Engineer: The target is nucleoid-associated protein DCK95_05025 from Anaerolineae: MARGQKGLMDSENLMGQMREMQEHLKVAQKELEKEEISADVRGGAIKITFTGAQECKSVEIDPELLKTLDAAALEGLMMDVINKGLDRVRKHTMKKLGPISGMGR

The starting antibody Fv, numbered sequentially along each chain, is: VH: QVQLVQSGAEVKKPGASVKVSCKASGYTFTDSSINWVRQAPGQGLEWIGVIYPYTEFTWLDQKFKDRVTITVDKSTSTAYMELSSLRSEDTAVYYCARDAEDVVGFAYWGQGTLVTVSS VL: EIVLTQSPATLSLSPGERATLSCRASESLGGFGLQILNWFQQKPGQPPKLLIHAGSELQSGVPSRFSGSGSGTDFTLTISSLEPEDFAVYFCQQEFSLPFTFGGGTKVEIK

Structure prediction before any mutation:
Amino acid sequence: MARGQKGLMDSENLMGQMREMQEHLKVAQKELEKEEISADVRGGAIKITFTGAQECKSVEIDPELLKTLDAAALEGLMMDVINKGLDRVRKHTMKKLGPISGMGR
Amino acid sequence: QVQLVQSGAEVKKPGASVKVSCKASGYTFTDSSINWVRQAPGQGLEWIGVIYPYTEFTWLDQKFKDRVTITVDKSTSTAYMELSSLRSEDTAVYYCARDAEDVVGFAYWGQGTLVTVSS
Amino acid sequence: EIVLTQSPATLSLSPGERATLSCRASESLGGFGLQILNWFQQKPGQPPKLLIHAGSELQSGVPSRFSGSGSGTDFTLTISSLEPEDFAVYFCQQEFSLPFTFGGGTKVEIK
């Protein structure tokens, strides 16, 4: 009797909380997709900007830096700034969504 | 500069309720969650729950779900934690805390609010 | 709920010594290529201070004598050479899944 009634109440509360969580996640994902997350190297001389949806929005390179680089040096700096940017996107996504969604599991 | 400023200390009797405030400044209030953590004298840290101000979604630790209500007032950038049916073991310092901007970790803490429950 | 077990409960050392603090999780804390385990320092009368996030990443403004390592379920905080201000209580904390939880703490005290 009491166990069955408690079990039903717990199940209804869980379903309500899951619905609220799903609604929150939809809103959070939509806001994340609008957010811009940047990374830079060489003191800002190369800057890359991603959205929270992992879309690259811009790449900015100081023209004066370009005068000093060959292709191999530029390729190395670009790899560094892209990976730094993707790392920041991953951390930001985890902050916004991860603990709630269980995405880290 | 991100700051979390909490309401002052409270002395309560068993069976009463307490509502602690946490006023946030230095950032857009709806951009980050607010967590509540308590610490009984000489004891460890105990997480109570979280609120996401934009949606007002909350999640409470199971042990508190029937006694704690966490809310926000977006117009004043203030979070609230209300604990009801107070017992002597609820005597603790209550903290609000926020994650850092780009990391998962509570970098910002309020100064703490001592709640003393005594007969 | 993920249980974090810290050991030892108390670590009695002298300034200049190396401190090694352990935190073991009841479940793996790895996700998105991150170890979602944080370390905090707390001195009497103060709120906790974040030292390490993501298992091993040093928070801005924290001295380099602090380092975090480990993955999955086993994590370590190391203080390479204790300074007088390092005698405090240290907590590990996970934000991998709700509910968030703290370890019981390790008190680092002067011998």

Analyst: All structures and binding effects here are computed predictions, not experimental findings.

Engineer: What does S32→Y do in CDR-H1 of the heavy chain (HC)?

Analyst: It is predicted to impair binding, so the starting design remains the current lead. The serine only grazes target K95. With tyrosine, the complex cannot be placed reliably, so contacts offer no explanation.

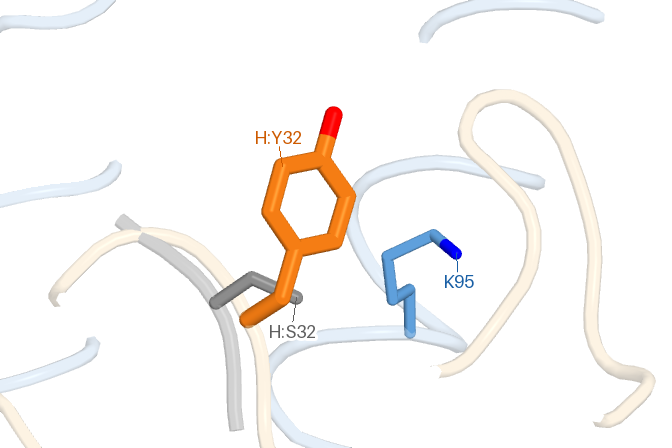
HC S32→Y beside target K95, with the old side chain gray, the new one orange and target residues blue. These views use one predicted model apiece and draw its polar contacts as dashes; some don't hold up in repeat predictions, and the text doesn't count them.

Engineer: What about two light-chain (LC) substitutions together, G31→K in CDR-L1 and F96→A in CDR-L3?

Analyst: Predicted affinity is higher, and this becomes the current lead. LC G31 only brushes target G104, whereas lysine lies against target M94 and hydrogen-bonds to the G98 backbone. LC A96 trades the ring's packing on target G104 and R105 for faint contact with M94, G98 and P99. LC L98 gains a backbone hydrogen bond with target P99, while LC F32 loses one to target R90. Neither substitution can be credited alone.

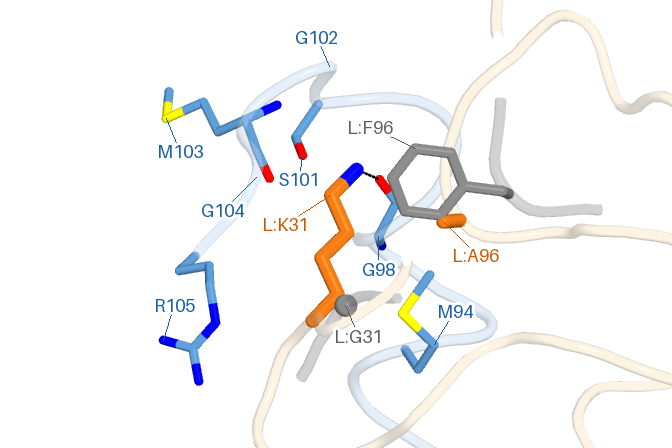
LC G31→K and F96→A with target M94, G98, G104 and R105.

Engineer: And HC Y52→A with Y54→L, in CDR-H2?

Analyst: Predicted affinity is about the same, and the pair is not kept. HC Y52 rests on target H24 and I100, and HC Y54 on target V27 and E31. In a shifted pose, alanine meets target M103 and leucine meets G104. These new contacts may offset the lost ones.

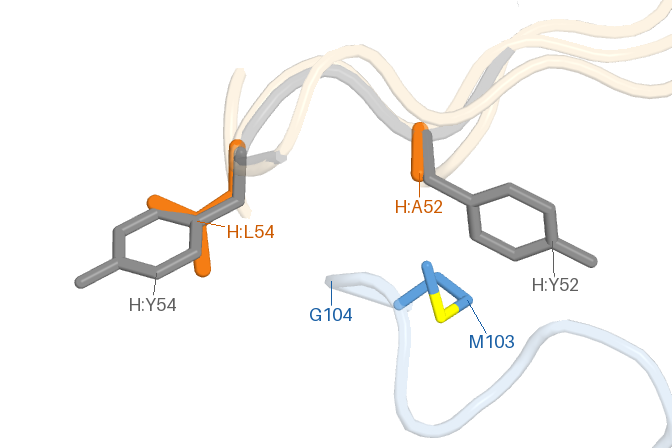
HC Y52→A and Y54→L near target M103 and G104, with the old binder laid onto the new pose.

Engineer: How does LC G33→R fare in CDR-L1?

Analyst: The calculation disfavors it. Glycine skims target R90, and arginine makes only glancing contact with D87 and R90. The binder shifts, taking HC Y52 and F57 off target I100, so the long, charged side chain seems to disturb more than it adds.

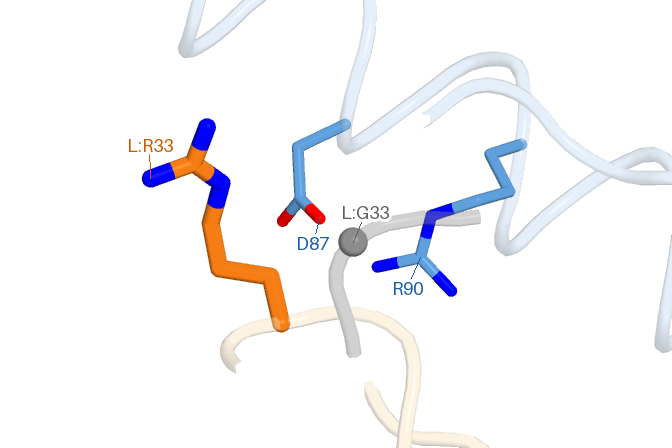
LC G33→R near target D87 and R90, with the old binder laid onto the new pose.

Engineer: What happens with LC A96→T?

Analyst: It is predicted to be harmful. Of alanine's light contacts with target M94, G98 and P99, threonine keeps only P99. The pose moves, and HC Y52 leaves target H24 and I100. A branched, polar side chain may fit poorly here.

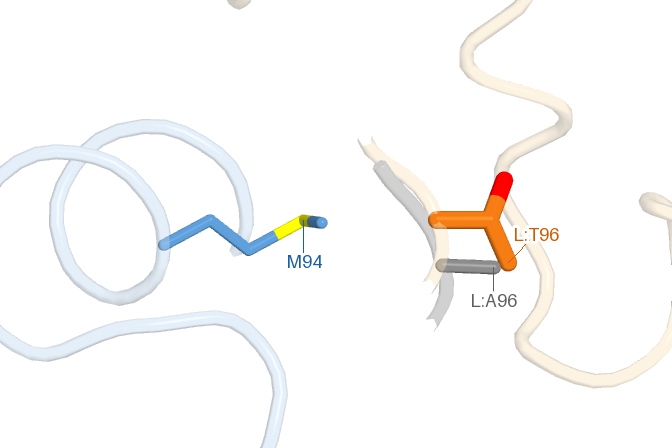
LC A96→T beside target M94.

Engineer: And LC L34→I, in CDR-L1?

Analyst: Predicted affinity is lower. Leucine spans target R90, K91 and M94, but isoleucine reaches only R90 in an altered pose. Branching nearer the backbone probably matches this helix surface less well, despite the similar hydrophobicity.

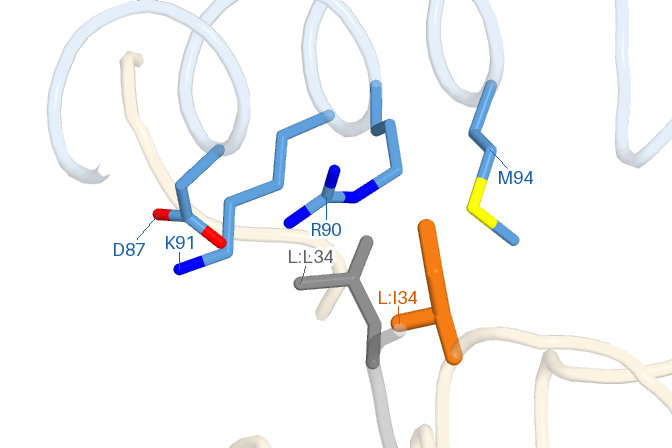
LC L34→I with target D87, R90, K91 and M94.

Engineer: What does LC L98→V do in CDR-L3?

Analyst: It is predicted to impair binding severely. Leucine sits against target P99, and their backbones share a hydrogen bond. Valine may be too short to support that arrangement, but the design has no dependable pose to confirm this.

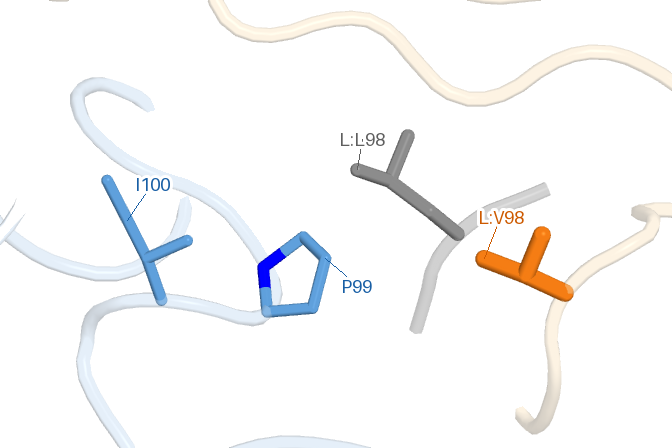
LC L98→V beside target P99 and I100.

Engineer: How about HC F57→Q, in CDR-H2?

Analyst: That is strongly disfavored by the calculation. The ring bridges target E20, M21 and H24 on one helix and I100 on another. Glutamine retains only H24, and HC Y54 and T55 lose target V27. A flexible amide seems a poor replacement for a broad, nonpolar face.

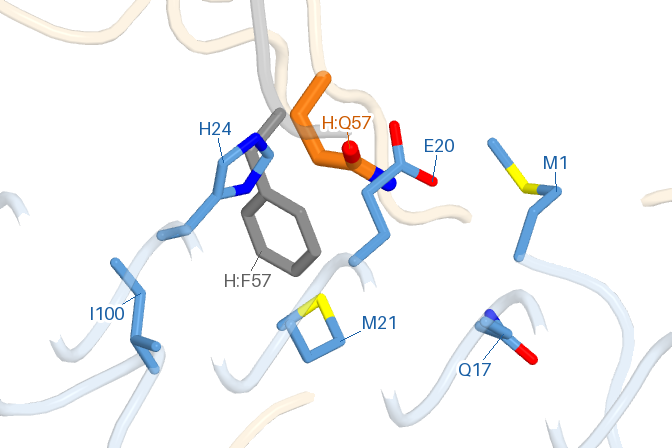
HC F57→Q with target Q17, E20, M21, H24 and I100.

Engineer: And LC F32→Y, in CDR-L1?

Analyst: Predicted affinity is lower. Phenylalanine nestles against target T93, M94 and G98, while tyrosine holds no stable contact. HC D102 also loses its hydrogen bond to target H92. The added hydroxyl may be hard to accommodate on this largely nonpolar patch.

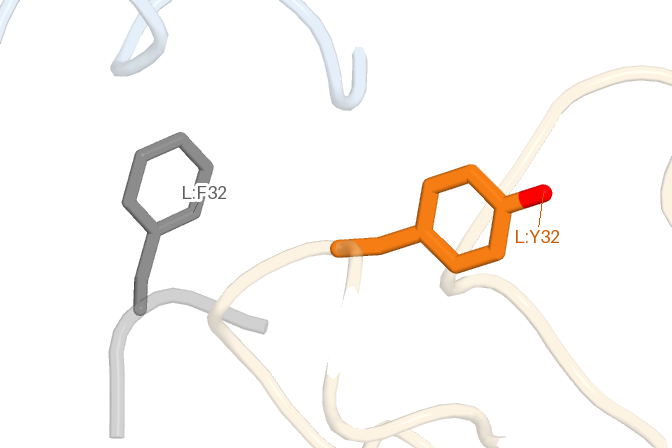
LC F32→Y, with the old binder laid onto the new pose.

Engineer: What comes of HC T55→F, in CDR-H2?

Analyst: It is predicted to be harmful. Threonine hydrogen-bonds to target H24 and packs against H24 and V27. Phenylalanine keeps only the H24 packing, and the binder shifts. Both the missing hydroxyl and the extra bulk could contribute.

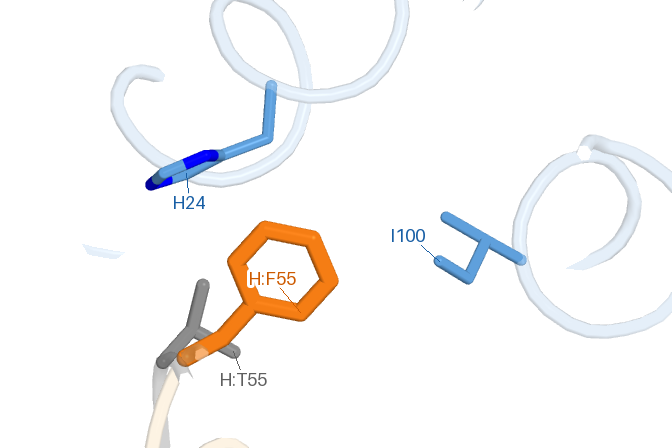
HC T55→F near target H24 and I100, with the old binder laid onto the new pose.

Engineer: What about LC K31→Q?

Analyst: It is predicted to improve binding and joins LC A96 in the current lead. Glutamine preserves lysine's contact with target M94 and its hydrogen bond to the G98 backbone, and adds packing on G98. LC S28 gains a backbone hydrogen bond to target R105, and LC S97 meets target G102. A neutral donor may sit more comfortably than a positive one near that arginine.

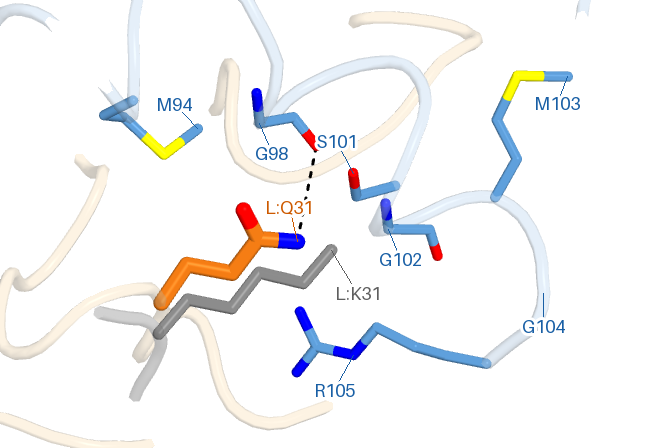
LC K31→Q with target M94, G98, G102 and R105.

Engineer: And HC Y52→F together with LC L29→F, in CDR-L1?

Analyst: Predicted affinity is much lower. In the current lead, HC Y52 lies on target H24 and I100, and LC L29 just reaches target R105. The new pose is too uncertain to explain the loss, and neither substitution can be singled out.

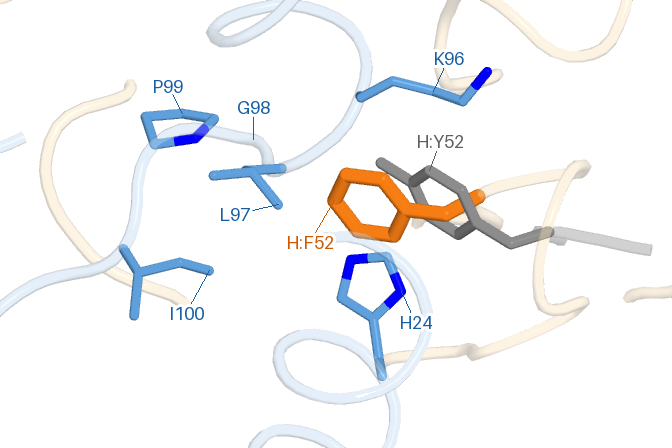
HC Y52→F with target H24 and K96 through I100.

Engineer: How does HC F57→M fare?

Analyst: It is predicted to be very harmful. Methionine keeps target E20 and M21 but gives up H24 and I100. The pose changes, and HC T55 loses its hydrogen bond to target H24. Hydrophobicity alone appears insufficient here.

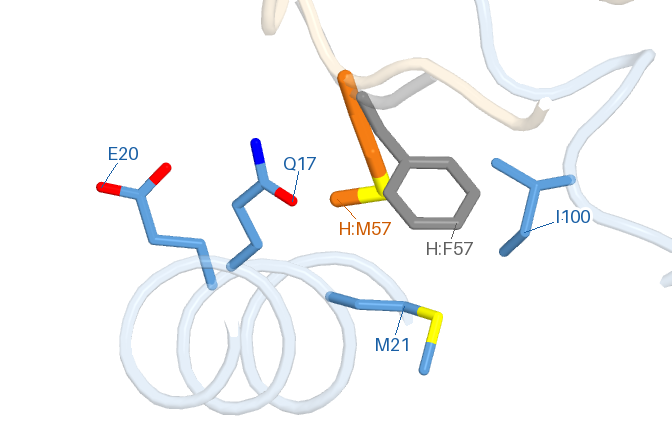
HC F57→M near target Q17, E20, M21 and I100, with the old binder laid onto the new pose.

Engineer: And HC F57→P?

Analyst: The calculation strongly disfavors it. Proline touches target E20, M21 and H24 but misses I100, and HC Y54 and T55 come off target V27. Glutamine, methionine and proline all lose target I100, suggesting that the aromatic ring matters because it spans both helices.

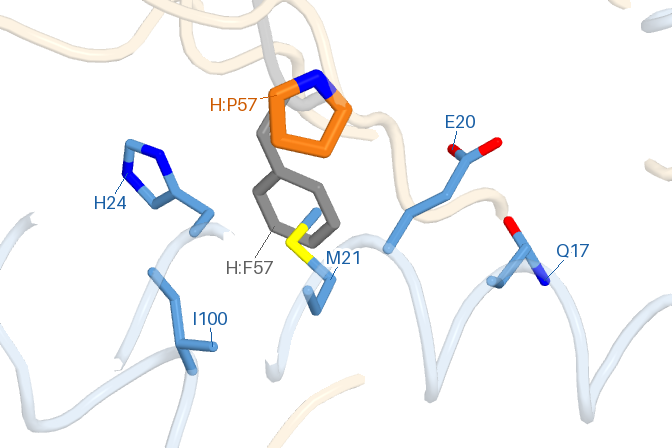
HC F57→P with target Q17, E20, M21, H24 and I100.

Engineer: What does HC A100→G do in CDR-H3?

Analyst: It is predicted to be helpful and enters the current lead. Both residues make a backbone hydrogen bond to target K95, so the differences lie elsewhere. HC D99, D102 and V104 gain packing on target K95, R88 and K91, respectively, and HC R98 no longer sits near the like-charged target K95. HC Y52 loses target I100, and HC V103 loses target K91. Glycine's flexibility may let the loop settle better overall.

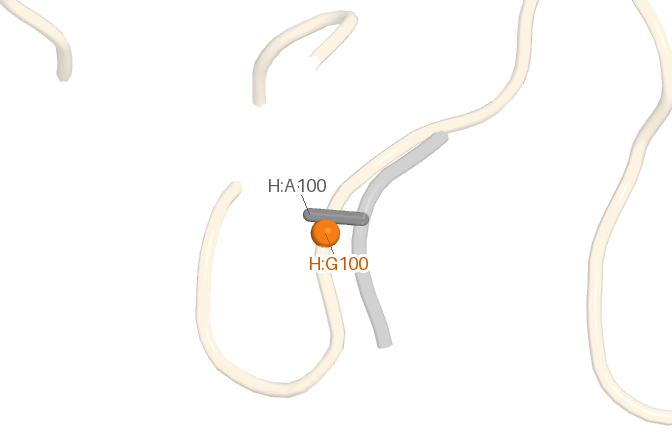
Close-up of HC A100→G.

Engineer: Which design is best overall?

Analyst: The one carrying HC A100→G, LC G31→Q and LC F96→A. Its predicted affinity is far higher than the starting design's, and its interface is modelled with confidence: VH: QVQLVQSGAEVKKPGASVKVSCKASGYTFTDSSINWVRQAPGQGLEWIGVIYPYTEFTWLDQKFKDRVTITVDKSTSTAYMELSSLRSEDTAVYYCARDGEDVVGFAYWGQGTLVTVSS VL: EIVLTQSPATLSLSPGERATLSCRASESLGQFGLQILNWFQQKPGQPPKLLIHAGSELQSGVPSRFSGSGSGTDFTLTISSLEPEDFAVYFCQQEASLPFTFGGGTKVEIK

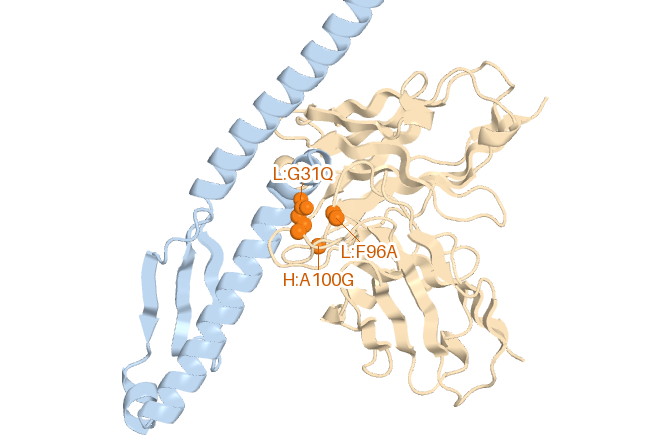
The final complex, with the target pale blue, the binder pale orange and side chains that differ from the start as orange spheres.

Engineer: So what does this target want from a binder?

Analyst: The predictions favor closely fitted nonpolar side chains: an aromatic ring at HC 57 between target M21 and I100, phenylalanine at LC 32 and leucine at LC 34 around target M94, and leucine at LC 98 on target P99. They also favor a small hydrogen-bonding residue at HC 55 for target H24, a neutral amide at LC 31 for the target G98 backbone, and glycine at HC 100 beside target K95. Acidic HC D102 and LC E57 form modelled salt bridges with target R88 and K91, though neither is varied.

They disfavor added bulk at HC 32 or LC 33, threonine in place of alanine at LC 96, and even conservative swaps at LC 32, 34 and 98, where exact shape seems to matter.